The target is GrpE from Streptosporangiaceae, a member of the family of nucleotide exchange factors for the chaperone DnaK. The site is a largely helical surface that mixes nonpolar side chains with arginines and glutamates, and an 82-residue minibinder lies against it using two helices. All structures and effects on binding described here are predicted by computation, not measured.

Target sequence: MLPEQDEEVDLENGLARLTEQVAREHERAAHREQIIDRLHAENQDLRRGLLQEALTPVRSGLYRLYDTVTREATRREAADPVVPFLEAIAEEVAEVLARTGAERLEVSPGDPYDPALHRPLRTEPGEDGQIVAVISDGFRLAEQDRVLRKAGVVIGRNVNDVQDNEEND

Starting binder, the initial lead: MPSEEEIIKYFRQFAERIDFAADVLDDDDDDDDDDDDDDDLEELLGLLMFLLGALRNGDISALEELQRMFEDFAERYRRRRR

Predicted complex (target, then binder):
Amino acid sequence: MLPEQDEEVDLENGLARLTEQVAREHERAAHREQIIDRLHAENQDLRRGLLQEALTPVRSGLYRLYDTVTREATRREAADPVVPFLEAIAEEVAEVLARTGAERLEVSPGDPYDPALHRPLRTEPGEDGQIVAVISDGFRLAEQDRVLRKAGVVIGRNVNDVQDNEEND
Amino acid sequence: MPSEEEIIKYFRQFAERIDFAADVLDDDDDDDDDDDDDDDLEELLGLLMFLLGALRNGDISALEELQRMFEDFAERYRRRRR
């Protein structure tokens, strides 16, 4: 009787301890899986960040190339056979920028001046506070929250205001 | 398909070639009557169109040839400018 009861109690205690150990090992395995999942997500975020970092100098170079090619096309005579070639390159640069997520700002003569989108280069006679001409294109990130480069514009100034200003000056 | 590391490497190489091309164009923008400059310009613009097309289409297979072509152009260009 007593030996059998002692063996039964020892077996029950041993089973309980084994069950507790299995539960602890399961909990540790679940914790390790959570750490692995977090590290995997962090690794993916770092890889995406590296791609965006590498893309930044490409975009910067493309803005510069766009400006240089556009300026050269404007500087040359319209009949110069190189001008259409320069213009084709400028459009290809804009297309590549769009594929990287940098879209050209839609800016037209007659649009109201917006200091978040436009950089004023000079004023000319025209409708007050409106864009008269677009000198250089601006670009925004397709997310729509961030202007990467403002459009360089000429802003209109009312002729009557100009005459009044000259008299006051 | 190229790995993310290869894509990053290619972007750096593209950025360097784009910057080089912009430097060449800036160097020539006040000089429009030199026959050698016009030949260099036409060659550079052709290389640029090829580079931009490869970038637009994601054509990784063209990148090694583009690197060679730009290096050859840069070597000849620097030699003339000595």
């Amino acid at each position: 009787m007593l030996p059998e009861q002692d063996e039964e109690v020892d077996l029950e205690n041993g089973l309980a301890r084994l069950t507790e150990q299995v539960a602890r090992e399961h909990e540790r395995a679940a914790h390790r899986e959570q750490i692995i999942d977090r590290l995997h997500a962090e690794n993916q975020d770092l890889r995406r960040g590296l791609l965006q970092e590498a893309l930044t100098p490409v975009r910067s170079g493309l803005y510069r190339l766009y400006d240089t090619v556009t300026r050269e096309a404007t500087r040359r005579e319209a009949a110069d056979p190189v001008v259409p070639f320069l213009e084709a390159i400028a459009e290809e640069v804009a297309e590549v920028l769009a594929r990287t997520g940098a879209e050209r700002l839609e800016v037209s003569p007659g649009d109201p001046y917006d200091p978040a989108l436009h950089r004023p280069l000079r004023t000319e006679p025209g409708e007050d506070g409106q864009i008269v001409a677009v000198i250089s294109d601006g670009f925004r990130l397709a997310e729509q929250d961030r202007v990467l480069r403002k459009a360089g514009v000429v802003i209109g100034r009312n002729v009557n205001d100009v005459q009044d200003n000259e008299e006051n000056d | 398909m190229p790995s993310e590391e290869e894509i990053i490497k290619y972007f750096r190489q593209f950025a360097e070639r784009i910057d080089f091309a912009a430097d060449v164009l800036d160097d020539d923008d006040d000089d429009d009557d030199d026959d050698d400059d016009d030949d260099d310009l036409e060659e550079l613009l052709g290389l640029l169109m090829f580079l931009l097309g490869a970038l637009r289409n994601g054509d990784i297979s063209a990148l090694e040839e583009l690197q060679r072509m730009f290096e050859d152009f840069a070597e000849r260009y620097r030699r003339r400018r000595r």

The first variant, L41D, replaces a leucine in binder helix 2 that only grazes target Arg76 and Val82. The calculation strongly disfavors it, and no reliable bound arrangement emerges. Even this lightly engaged position may be too nonpolar a setting for a carboxylate.

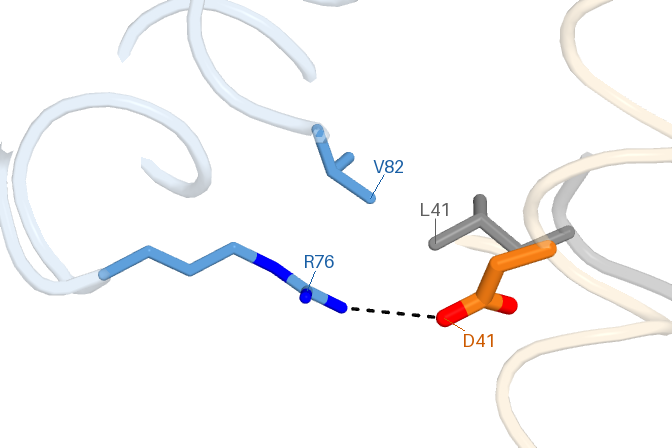
L41D beside target Arg76 and Val82, with the old side chain in gray, the new one in orange and target residues in blue. Throughout, dashed lines are the polar contacts of just the one model drawn; the discussion ignores those that don't recur across predictions.

A22T alters a helix 1 alanine that rests against target Arg64. This substitution is favored and becomes the current lead. Threonine keeps that contact and adds target Thr68, probably because its slightly larger side chain fills spare room. Elsewhere, binder Leu41 settles against target Val82, while binder Arg56 loses its packing with target Glu92.

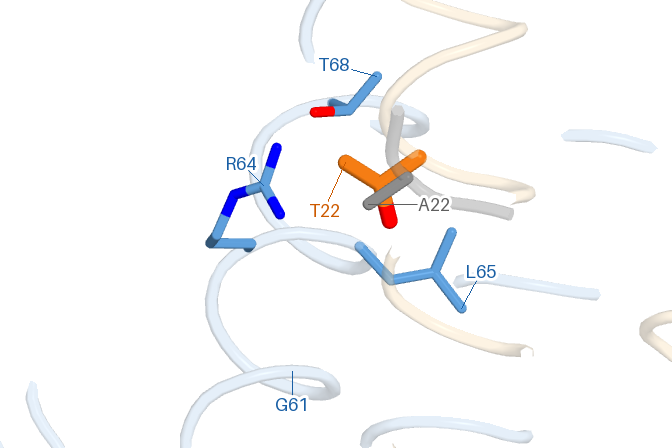
A22T with target Gly61, Arg64, Leu65 and Thr68.

In F14V+D23E+D26E, binder Phe14 has no stable partner, both aspartates pair with target Arg64, and Asp26 also engages target Arg71 and Thr68. The calculation is indifferent, so the lead stands. Val14 reaches target Val58, but Glu23 only brushes Arg64 and Glu26 retains just its Arg64 salt bridge. New packing may offset the lost polar contacts.

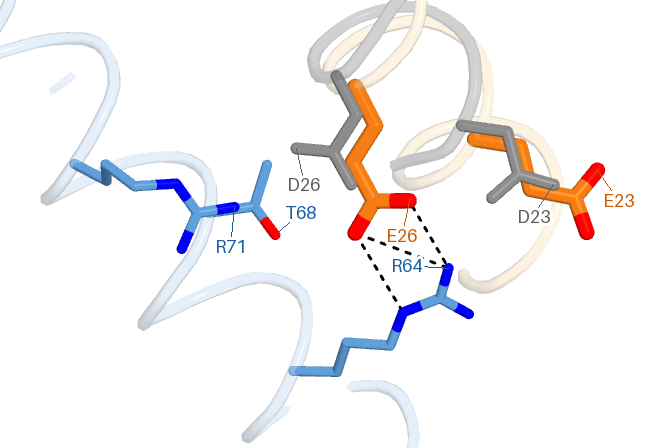
D23E and D26E with target Arg64, Thr68 and Arg71.

M49I changes a helix 2 methionine that spans target Phe85, Ile89 and Glu92. It is disfavored and set aside. Isoleucine touches only Ile89, suggesting that a shorter, branched side chain cannot cover the same surface.

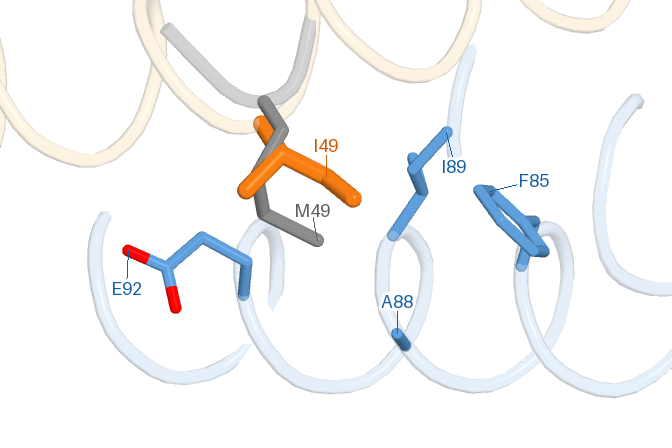
M49I with target Phe85, Ala88, Ile89 and Glu92.

Binder Glu42, in helix 2, barely reaches target Phe85, and E42M makes it nonpolar. The calculation shows no preference, and the lead is kept. Methionine does pack against the aromatic ring, but that contact apparently adds little.

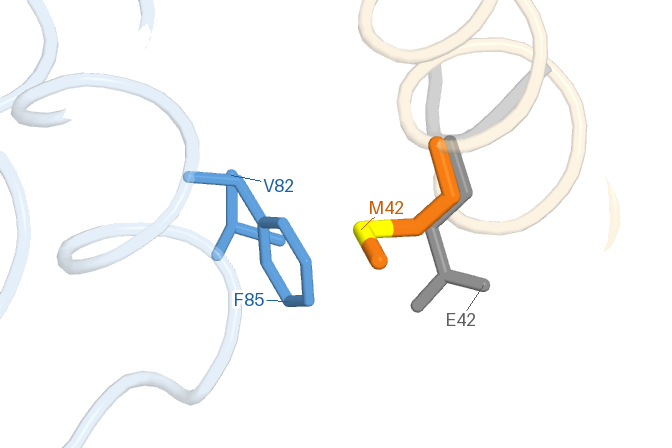
E42M with target Val82 and Phe85.

D33P falls in the binder's acidic loop, where Asp33 makes no lasting target contact. The result is neutral and the substitution is not retained. Proline finds no partner either, consistent with a position outside the interface.

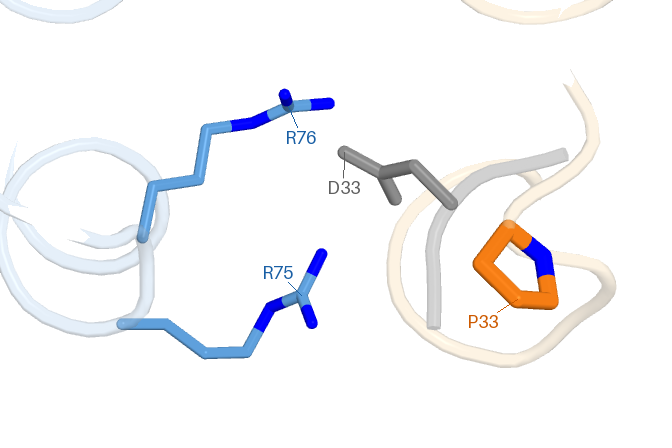
D33P with target Arg75 and Arg76.

A15Q+D23E+L45T involves binder Ala15, against target Pro57 and Val58; Asp23, paired with target Arg64; and Leu45, against target Phe85, Leu86 and Ile89. The calculation disfavors the combination. Gln15 loses Val58, Thr45 loses Leu86, and neither Glu23 nor the unchanged binder Asp26 pairs with Arg64. Reduced nonpolar packing and lost salt bridges could both contribute.

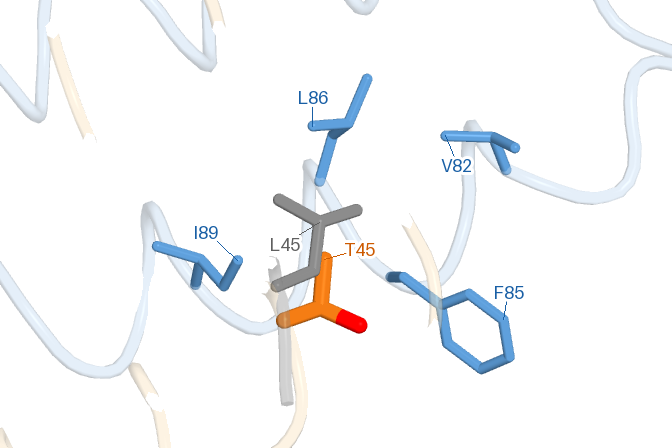
L45T with target Val82, Phe85, Leu86 and Ile89.

E4W+A15L+L52M replaces binder Glu4, which forms a salt bridge with target Arg47; Ala15, next to target Pro57 and Val58; and Leu52, which contacts target Glu92, Val93 and Val96. This variant is heavily disfavored. No dependable complex is predicted, so contacts cannot identify the responsible substitution.

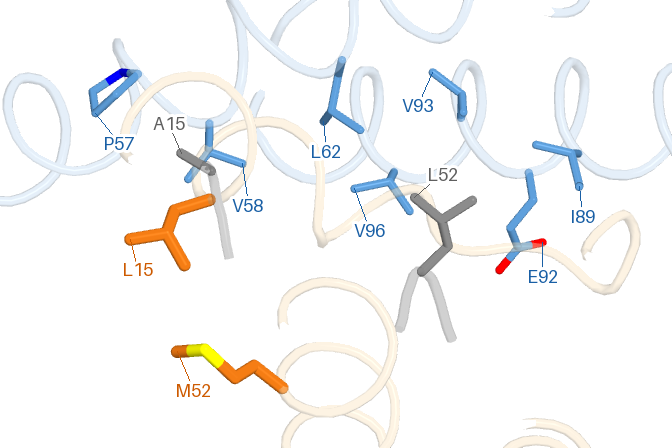
A15L and L52M, overlaid on the earlier design's pose, with target Pro57, Val58, Leu62, Ile89, Glu92, Val93 and Val96.

In I8M+A15M+R56K, binder Ile8 starts against target Ala54, and Ala15 against target Pro57 and Val58. Binder Arg56 pairs with target Glu92 and touches Glu95 and the like-charged Arg99. The calculation favors this set, and all three enter the current lead. Met8 keeps Ala54, and Met15 lies on Val58 and target Gly61, which binder Ile18 no longer touches. Lys56 preserves the salt bridge, adds packing with Glu92 and makes a backbone hydrogen bond to Arg99. Methionine may fill the space over the glycine, and lysine may sit more comfortably near Arg99, but neither effect is isolated.

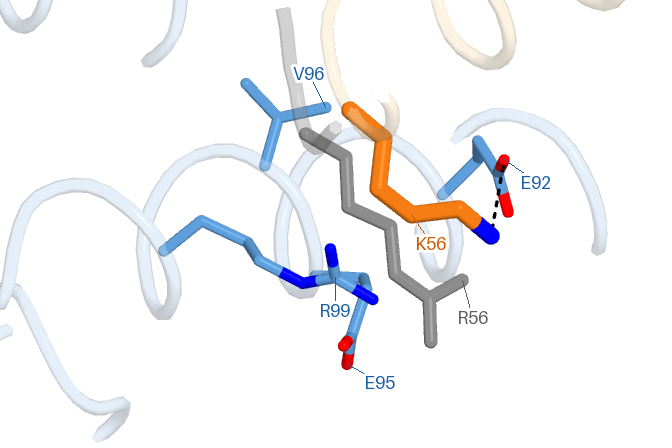
R56K with target Glu92, Glu95, Val96 and Arg99.

D26E alone lengthens the helix 1 acid that pairs with target Arg64 and Arg71 and hydrogen-bonds to Thr68. It is neither favored nor disfavored, leaving the lead unchanged. Glutamate keeps Arg64 and Thr68 but releases Arg71, which suggests that this second salt bridge is dispensable.

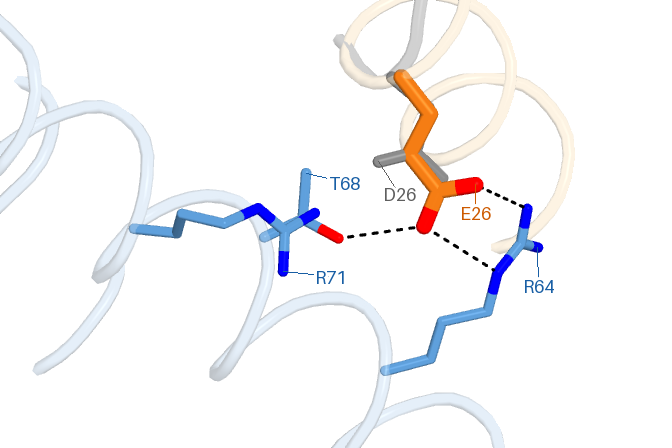
D26E with target Arg64, Thr68 and Arg71.

E42M+K56R+G58E combines changes at binder Glu42, marginally touching target Val82 and Phe85; Lys56, engaged with target Glu92, Glu95 and Arg99; and loop residue Gly58, which has no regular partner. It is disfavored by a wide margin. Yet Met42 packs against Phe85, although binder Met49 leaves it, Arg56 pairs with both glutamates, and Glu58 pairs with Arg99. The contacts do not explain the result; one possibility is that the loop needs glycine's flexibility.

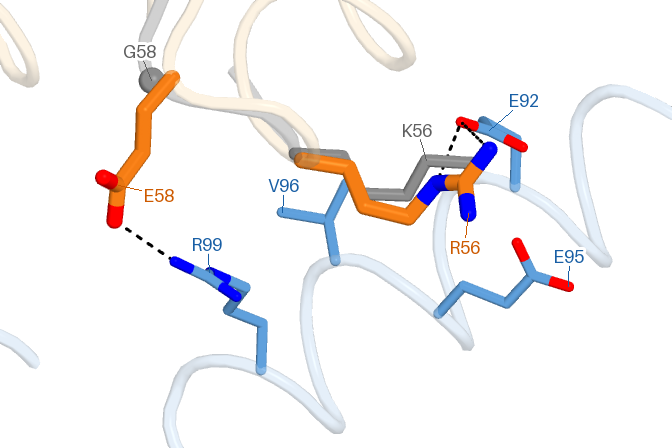
K56R and G58E with target Glu92, Glu95, Val96 and Arg99.

D29A removes a helix 1 charge that has no persistent target contact in the current lead. The calculation registers little difference, and the substitution is dropped. Alanine only skims target Glu72 and Arg75, so the position appears peripheral.

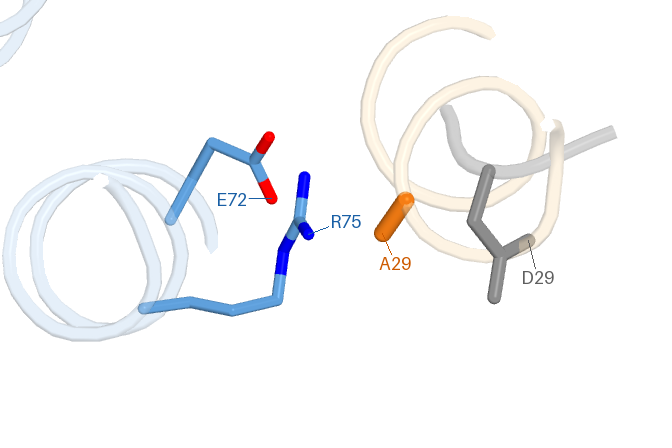
D29A with target Glu72 and Arg75.

For D28E+L41F+L52I, binder Asp28 is initially unengaged, Leu41 touches target Val82, and Leu52 touches target Glu92 and Val93. The calculation strongly disfavors the variant. Glu28 stays unengaged and Phe41 adds target Arg76, whereas Ile52 loses Val93 and binder Lys56 loses its packing with Glu92. Branching close to the backbone at position 52 may spoil the fit, though the bulkier Phe41 could also be responsible.

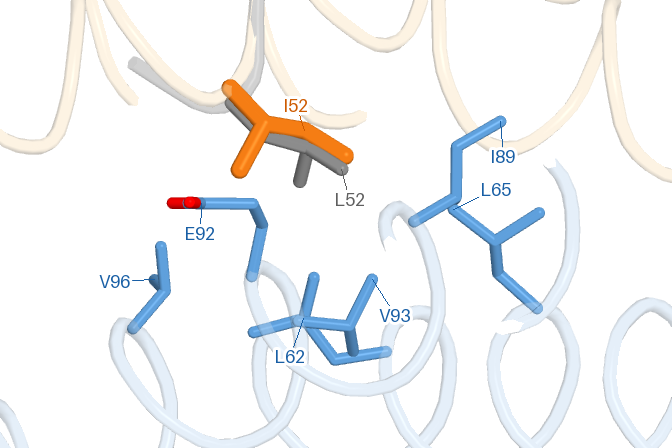
L52I with target Leu62, Leu65, Ile89, Glu92, Val93 and Val96.

F11L+D26E+E42M alters binder Phe11, against target Val58; Asp26, linked to target Arg64, Thr68 and Arg71; and Glu42, at the fringe of target Val82 and Phe85. The combination is favored and becomes the current lead. Leu11 has no consistent contact, Glu26 keeps Arg64 and Thr68, and Met42 packs against Phe85 as binder Met49 leaves it. These contacts offer no clear explanation. D26E and E42M were each neutral alone on earlier leads, so the gain may reflect F11L or the substitutions acting together.

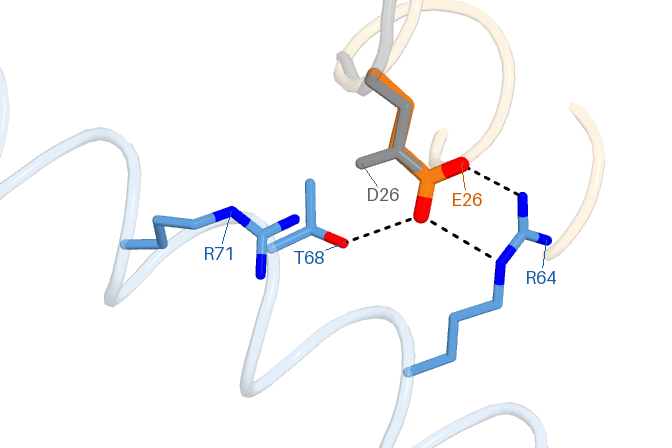
D26E with target Arg64, Thr68 and Arg71.

L52E introduces an acid where binder Leu52 packs against target Ile89, Glu92 and Val93. It is sharply disfavored, with no credible binding pose. Burying a carboxylate among nonpolar residues and next to another glutamate is probably costly.

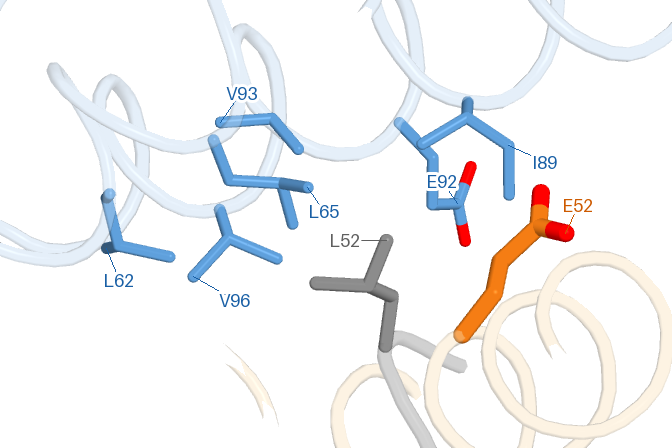
L52E, overlaid on the earlier design's pose, with target Leu62, Leu65, Ile89, Glu92, Val93 and Val96.

I18L+D28E+K56E changes binder Ile18, against target Leu65; the unengaged Asp28; and Lys56, which pairs with target Glu92 and touches Glu95 and Arg99. The calculation disfavors it by a large margin. Leu18 shifts to target Leu62, Glu28 grazes target Arg75, and Glu56 lies close to both glutamates. Exchanging a salt bridge for repulsion is a likely cause, although it is not tested alone.

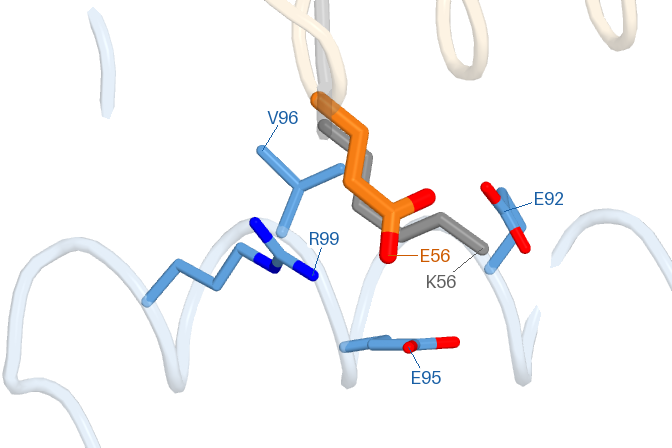
K56E with target Glu92, Glu95, Val96 and Arg99.

The best design overall carries I8M+F11L+A15M+A22T+D26E+E42M+R56K. The calculation greatly favors it over the start and models its interface with confidence.

Final binder: MPSEEEIMKYLRQFMERIDFATDVLEDDDDDDDDDDDDDDLMELLGLLMFLLGALKNGDISALEELQRMFEDFAERYRRRRR

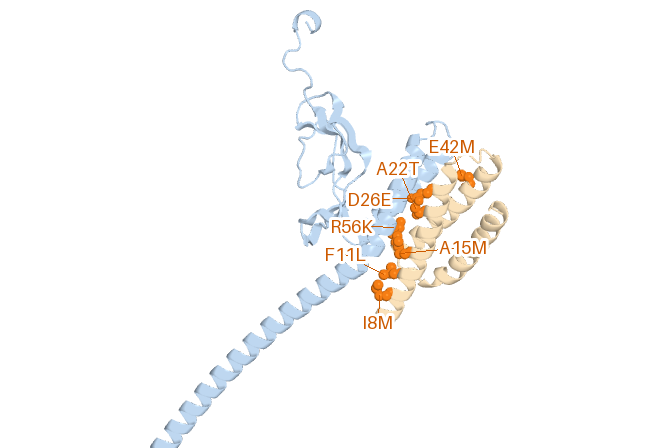
The final complex, with the target in pale blue, the binder in pale orange and side chains that differ from the start as orange spheres.

For this target, the predictions favor a nonpolar core bordered by complementary charges. On binder helix 2, Leu41, Met42 and Leu45 cover target Val82, Phe85 and Leu86, while Leu48 and Leu55 meet target Leu65 and Val96. Long-reaching Met49 and Leu52 cover target Ile89 and Glu92, with Leu52 extending to Val93. On helix 1, Met8, Met15 and Ile18 lie along target Ala54, Val58, Gly61 and Leu65, and threonine is preferred to alanine at binder position 22, against target Arg64 and Thr68. The favored designs keep acids at binder positions 23 and 26 near target Arg64, and a positive side chain at 56 near target Glu92.

The clearest predicted liabilities are acids at binder positions 41 and 52 and isoleucine at 49. Evidence from combined substitutions also cautions against other replacements of binder Leu52, threonine at 45, an acid at 56 and glutamate in place of Gly58.